# Reshaping a minibinder for a UPF0301 protein

The surface this binder covers includes a leucine-rich patch where helices meet strands, a loop of polar and charged residues, and a neighboring stretch of strands with acidic residues along its edges. It belongs to the UPF0301 protein HNR48_000174 from Pseudoteredinibacter.

Target: MSTPKQTMNLANQFLIAMPGLNDPSFERSLIYICHHDDEGAMGLIINQETEAQLDELLEQLDINAEQELPQKVLHGGPVRQEQGFILHSTDNGPYPKSDIICEEVALSGSLEVLEHIATGAGPEKFLVSLGYAGWAPDQLEDEIQSNSWLTAPATVEILFQVPSHLKWQKAVASLGFDPNTLQSTAGHA

Starting binder: MPPAARTSPDGDFTLAVAYLYLTKILGLSPEEVEERYEEYYEEALRENPDETPWERFRRRRRRERQ

The predicted pose of the binder on its target:
């Protein structure tokens, strides 16, 4: 790299799908960006539940849950939907083989984290998802310039605590917009 | 799946997720699952178990570049 680069870094941000987004895969999605640099971006949809339940995944792994885990497994994105990810808080570590996204949030793809969750010794807050969203170099930046996405600072509350079906509108509201107005004013600008 | 899962060297997250995806999301029959599962098993054997999710993503992206 012979010159300084002004690389947008949206790691630990939400992408809020705008009403004009014409990709059915991402309609009304809220995406958490796990990584973003000049080689591209990777994120997880965090507001779309699948029919699969976490305890079904644990059964498949022969893991005996020592606590109740009623969570649904999420649809993380269209890429490699046969791969699982655990987005989680950083407490009760260490978490070898994880990507530390910020002080409070990490991304893991390992059985060990899931085993610790099952015993109650793992991170207190977590989401389990299948697949991911990926962007080529410059692609995410271009989509933001085309108004496909709003960006918002991520919060642990929206990420882990708000029910899936309310996450999109909570993220919109966090920017000071009325979610109902945003939905109904497509084409207003 | 019980006999293979009992002895699988991986019993790992990727293969369990693949099975769940094929059965619960795609709704495949046991025969269809068995055919597709072998493909994912071979793919899982090629993954580096020491990689983080981002390191794996970057490695796959570099393979796709010309």
């Amino acid at each position: 790299m012979s010159t300084p680069k002004q690389t947008m870094n949206l790691a630990n941000q939400f992408l809020i799908a705008m009403p004009g987004l014409n990709d059915p895969s991402f309609e009304r999605s809220l995406i958490y960006i796990c990584h973003h640099d000049d080689e591209g971006a990777m994120g997880l949809i965090i507001n779309q539940e699948t029919e699969a339940q976490l305890d079904e995944l644990l059964e498949q792994l022969d893991i005996n849950a020592e606590q109740e885990l009623p969570q649904k497994v999420l649809h993380g994105g269209p890429v490699r939907q046969e791969q699982g990810f655990i987005l989680h808080s950083t407490d009760n570590g260490p978490y070898p083989k994880s990507d530390i996204i910020c002080e409070e949030v990490a991304l893991s793809g390992s059985l060990e984290v899931l085993e610790h969750i099952a015993t109650g010794a793992g991170p207190e807050k977590f989401l389990v998802s299948l697949g991911y969203a990926g962007w080529a170099p410059d692609q995410l930046e271009d989509e933001i310039q085309s108004n496909s996405w709003l960006t918002a600072p991520a919060t642990v509350e929206i990420l882990f605590q708000v029910p899936s079906h309310l996450k999109w509108q909570k993220a919109v509201a966090s920017l000071g917009f009325d979610p109902n107005t945003l939905q109904s004013t497509a084409g207003h600008a | 799946m019980p006999p293979a899962a009992r002895t699988s060297p991986d019993g790992d997250f990727t293969l369990a997720v693949a099975y769940l995806y094929l059965t619960k999301i795609l709704g495949l029959s046991p025969e269809e699952v068995e055919e597709r599962y072998e493909e994912y098993y071979e793919e899982a054997l090629r993954e580096n178990p020491d990689e983080t999710p981002w390191e794996r993503f970057r490695r796959r992206r570099r393979r796709e570049r010309q």

The 66-residue binder lays helix 1 across the leucine-rich patch and helix 3 against the neighboring strands, while helix 2 reaches the polar loop. All structures and binding outcomes here are computational estimates, and none has been measured. Each variant mutates the parent, meaning the best binder so far.

## V17M

Problem: Would V17M disrupt binding to the target?

Solution: No, it is predicted to enhance binding. In helix 1, valine touches target L57, E82, Q83, G84 and L130. Methionine drops E82 and Q83, keeps the others and reaches V128. Its longer, flexible side chain probably fits this hydrophobic patch better. This variant becomes the parent.

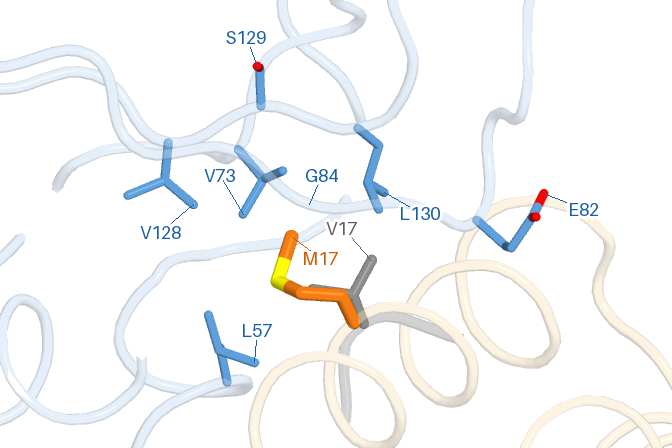
V17M near target L57, G84, V128 and L130, with the old side chain gray, the new one orange and target residues blue. Here and below, any dashes link polar atoms that lie close in one sampled model; the description keeps to bonds found in a majority of the models.

## Y21N

Problem: Would Y21N be preferred over the parent for engaging the target?

Solution: No, the parent is predicted to bind better and stays. The helix 1 tyrosine rests against target Q81, E82 and L130, while asparagine loses Q81. A small polar amide likely covers this surface less well than a broad ring.

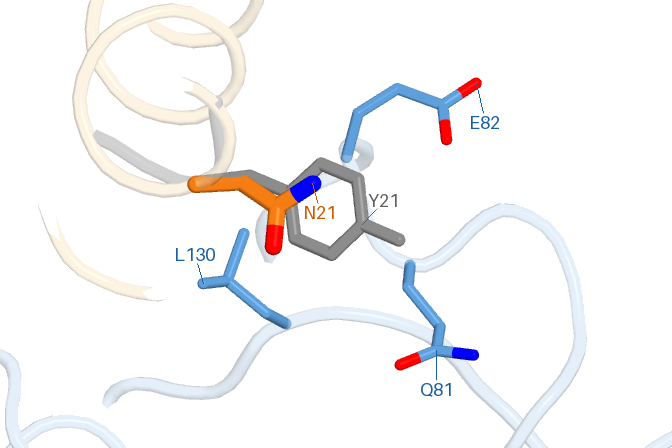
Y21N beside target Q81, E82 and L130.

## T14Y and R58K

Problem: Do T14Y and R58K together enhance binding?

Solution: Yes, the prediction improves. In helix 1, threonine has no steady target contact, whereas tyrosine hydrogen-bonds to target R80 and E82 and lies against E82 and Q83. In helix 3, arginine's salt bridge to target E39 gives way to a lysine that only grazes it. Binder D10 also gains contacts with target S110 and L111. The tyrosine offers a plausible explanation, but neither mutation is tested alone. Both carry forward.

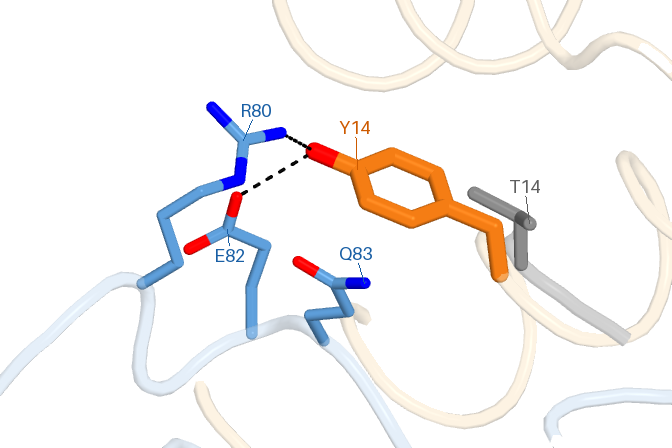
T14Y beside target R80, E82 and Q83.

## F13V and R65K

Problem: Would F13V with R65K disrupt binding?

Solution: No, predicted binding looks undisturbed. Valine in helix 1 keeps phenylalanine's contacts with target L111 and L114 but gives up G84, I86 and G109. At the end of helix 3, arginine only brushes target A136, and lysine finds no steady partner. The retained leucine contacts may be enough. With no gain, the parent stays.

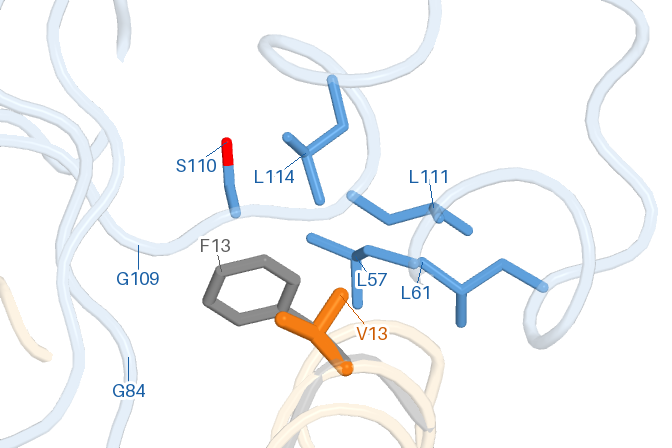
F13V near target G84, G109, L111 and L114.

## K24S

Problem: Would K24S engage the target better than the parent?

Solution: No, neither has a predicted edge, so the parent remains. Serine in helix 1 still touches target A52 but loses lysine's salt bridge to E56. That pairing may be worth little because water competes for both charges.

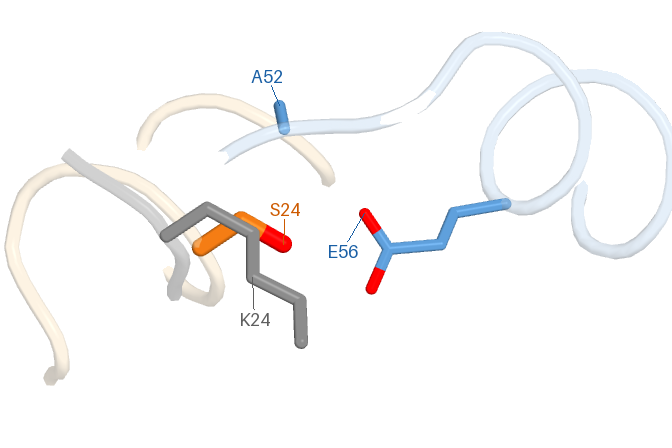
K24S beside target A52 and E56.

## A16L and R61K

Problem: Does combining A16L and R61K enhance binding?

Solution: No, predicted binding is essentially unaltered. Leucine in helix 1 adds target L57 to alanine's contact with L61. Lysine in helix 3 loses arginine's hydrogen bond to the target E39 backbone, and binder P9 and D10 lose their contacts around target L111. Gains and losses may cancel, or each may matter little. Neither mutation is kept.

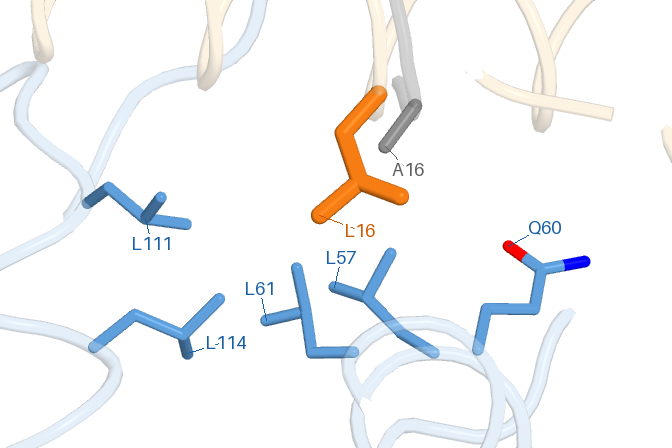
A16L near target L57, Q60 and L61.

## Y19A and E43P

Problem: Would Y19A with E43P disrupt binding?

Solution: Yes, binding is predicted to weaken. In helix 1, tyrosine rests on target Q60, which alanine scarcely reaches. In helix 2, proline removes glutamate's salt bridge to target R80 and, lacking a backbone NH, may also unsettle the helix. Either mutation could be responsible, and both are dropped.

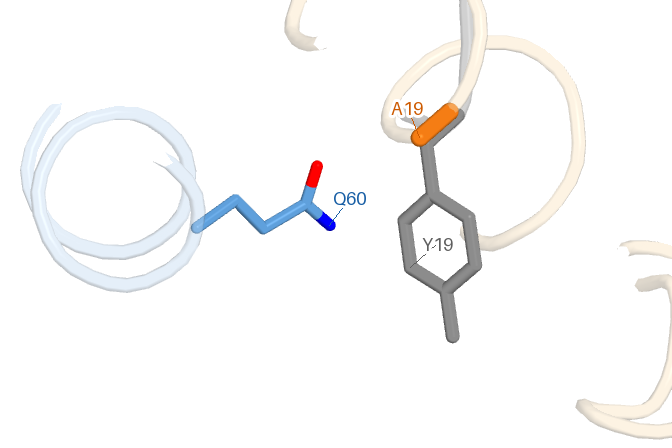
Y19A beside target Q60.

## K24Y and I25Y

Problem: Would the K24Y and I25Y variant be preferred over the parent?

Solution: No, the two are predicted to bind about equally. In helix 1, Y24 keeps contact with target A52 and E56 and adds E51, but forfeits the salt bridge. Y25 trades isoleucine's contacts with target T50 and L130 for H75 and Q81. The rings seem to exchange contacts without improving the fit, so the parent stands.

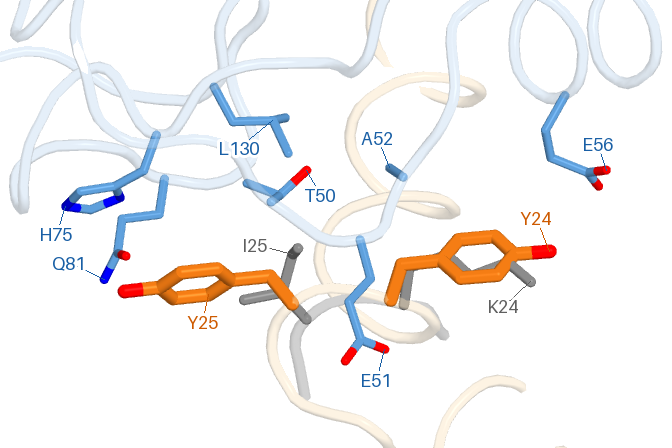
K24Y and I25Y near target T50, E51, A52, E56, H75 and Q81.

## R61E

Problem: Does R61E enhance binding?

Solution: No, the prediction hardly moves. This helix 3 position loses its hydrogen bond to the target E39 backbone, and glutamate just skims target Y132. Tolerating a charge reversal near an acidic residue suggests that the position contributes little. The parent keeps its arginine.

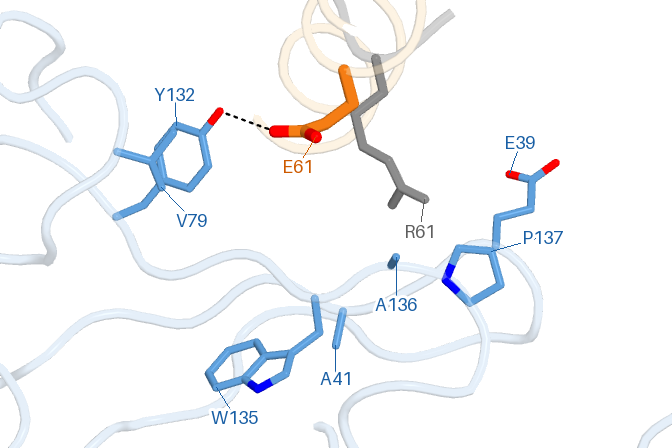
R61E near target E39 and Y132.

## W54I

Problem: Would W54I disrupt binding?

Solution: No, stronger binding is predicted. Near the start of helix 3, tryptophan contacts target H35 and M42. Isoleucine gives up M42, keeps H35 and adds packing against C34, D99 and L107, while the backbone hydrogen bond to D99 survives. Binder F57 now reaches target A41, and binder K58 reaches H35. The compact, branched side chain may let the helix settle more snugly against the strands. This becomes the parent.

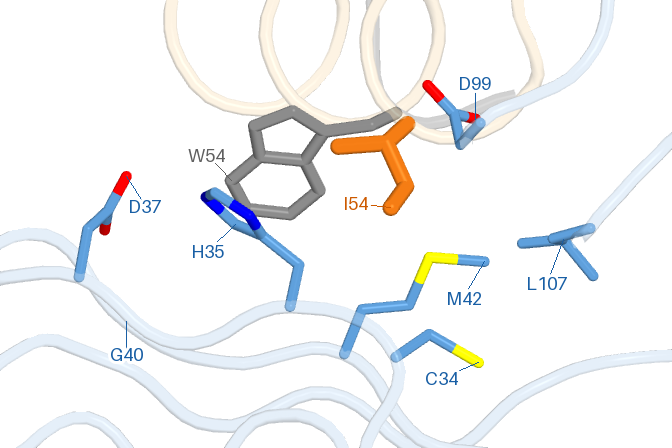
W54I among target C34, H35, M42, D99 and L107.

## A4R

Problem: Would A4R be preferred over the parent?

Solution: No, their predicted binding is similar. Neither alanine nor arginine in this N-terminal loop makes steady target contact, which probably explains the tie. The parent is retained.

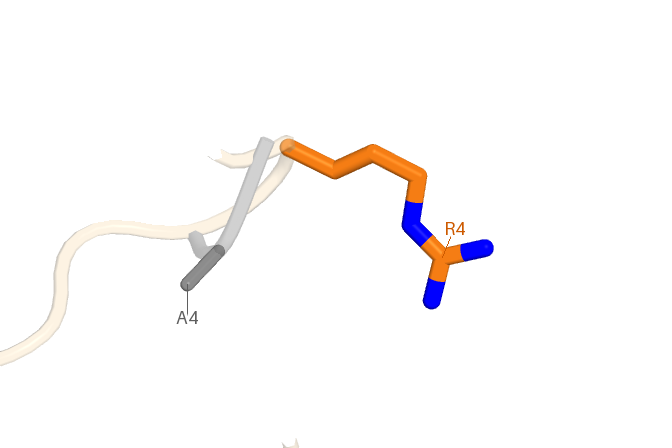
A4R, with no target residue close enough to be drawn.

## F57W

Problem: Does F57W enhance binding?

Solution: No, modelled binding stays about level. Tryptophan in helix 3 keeps phenylalanine's contacts with target A41, M42 and Y132 and adds H35. The site appears to accept either aromatic without rewarding the extra bulk, so phenylalanine stays.

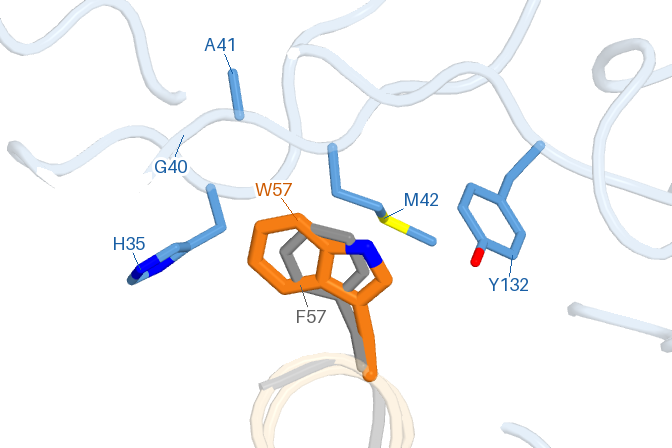
F57W near target H35, A41, M42 and Y132.

## K58P

Problem: Would K58P disrupt binding?

Solution: Yes, predicted binding worsens. The binder shifts on the target, and position 58 moves from target H35 to Q60. Binder T52 loses its packing on target K97 and S98, while binder R56 finds a salt bridge to target E115. Proline likely distorts helix 3 and upsets its placement. The mutation is discarded.

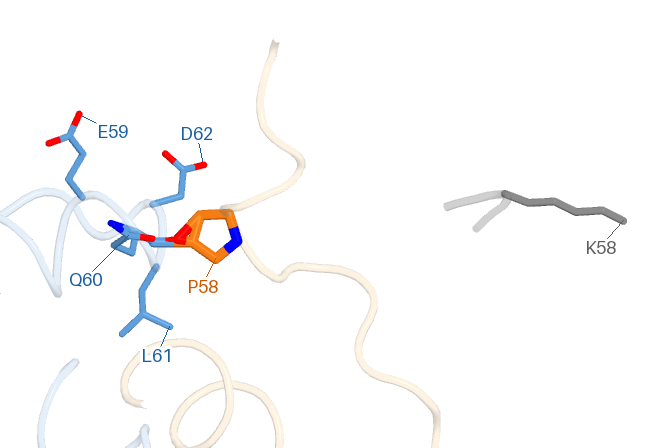
K58P near target E59, Q60, L61 and D62, with the old binder laid onto the new pose.

## F13M

Problem: Would F13M be preferred for engaging the target?

Solution: No, it is expected to match the parent, which remains. Methionine in helix 1 loses target G84 but keeps I86, G109, S110, L111 and L114. Together with the valine variant, this suggests that the site accepts several hydrophobic shapes.

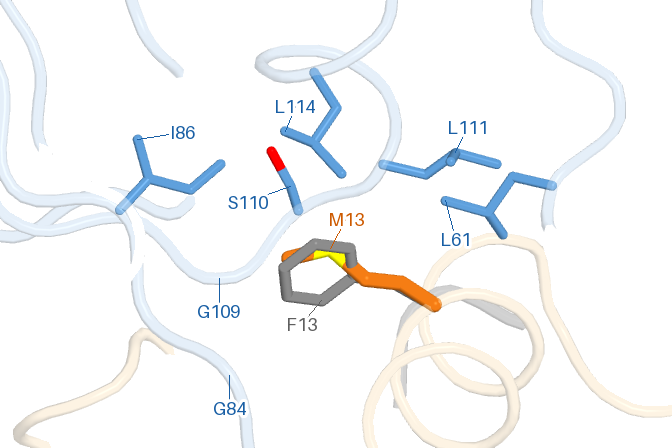
F13M near target G84, I86, G109, S110, L111 and L114.

## T52S and R60I

Problem: Do T52S and R60I together enhance binding?

Solution: No, the prediction is much the same. In the loop before helix 3, serine preserves threonine's hydrogen bond to target D99 but loses its packing on K97, S98 and D99. Isoleucine in helix 3 still touches target R80, removing a like-charge clash but also a hydrogen bond to Q83. Binder R56 and R63 now approach R80, perhaps offsetting any relief. Neither mutation carries forward.

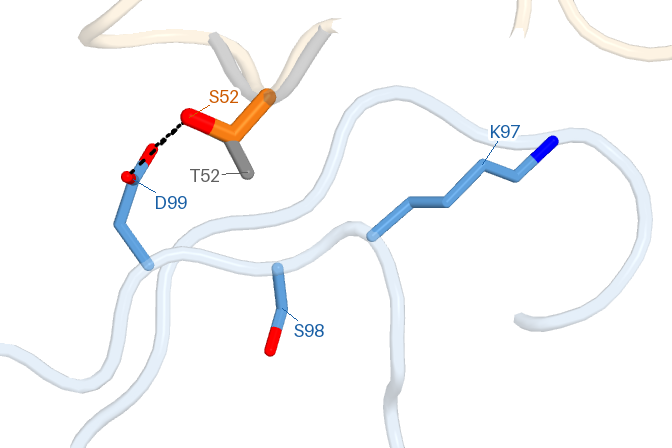
T52S beside target K97, S98 and D99.

## R61H

Problem: Would R61H disrupt binding?

Solution: No, computed binding holds steady. In this parent, the helix 3 arginine forms salt bridges with target D37 and E39 and hydrogen-bonds to the E39 backbone. Histidine exchanges all of these for a hydrogen bond to target Y132. As with lysine and glutamate, losing arginine's contacts appears to cost little. The parent stays.

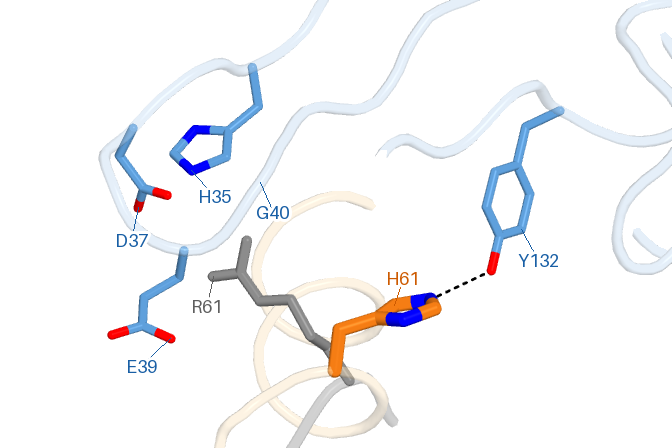
R61H near target D37, E39 and Y132.

## The resulting binder

The best design carries T14Y, V17M, W54I and R58K. It is predicted to bind far better than the starting binder, and its interface is modelled with confidence.

Final binder: MPPAARTSPDGDFYLAMAYLYLTKILGLSPEEVEERYEEYYEEALRENPDETPIERFKRRRRRERQ

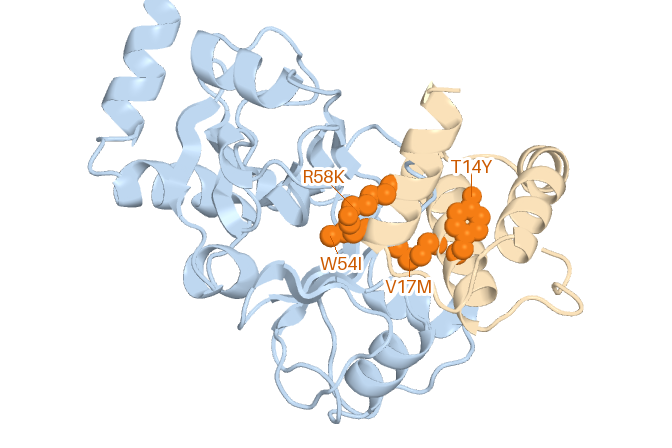
The final complex, with the target pale blue, the binder pale orange and side chains that differ from the start as orange spheres.

## What this target wants

The predictions favor well-fitted hydrophobic side chains at two binder positions: a long, flexible M17 against target L57, V128 and L130, and a compact I54 against target C34, H35 and L107. Around them, binder position 13 accepts several hydrophobic residues, and position 57 accepts either aromatic tried.

Along the target's R80 to Q83 loop, the predictions favor tyrosines on the binder. Y21 outperforms asparagine, and Y14 adds hydrogen bonds, though its gain comes only in combination with R58K. Binder Y19 and E43 are worth keeping, since replacing them together lowers predicted binding.

Binder positions 4, 24 and 61 look permissive, and the salt bridges at 24 and 61 seem dispensable. The predictions argue against shrinking Y21 to a small polar residue and against placing proline within the helices that meet the target.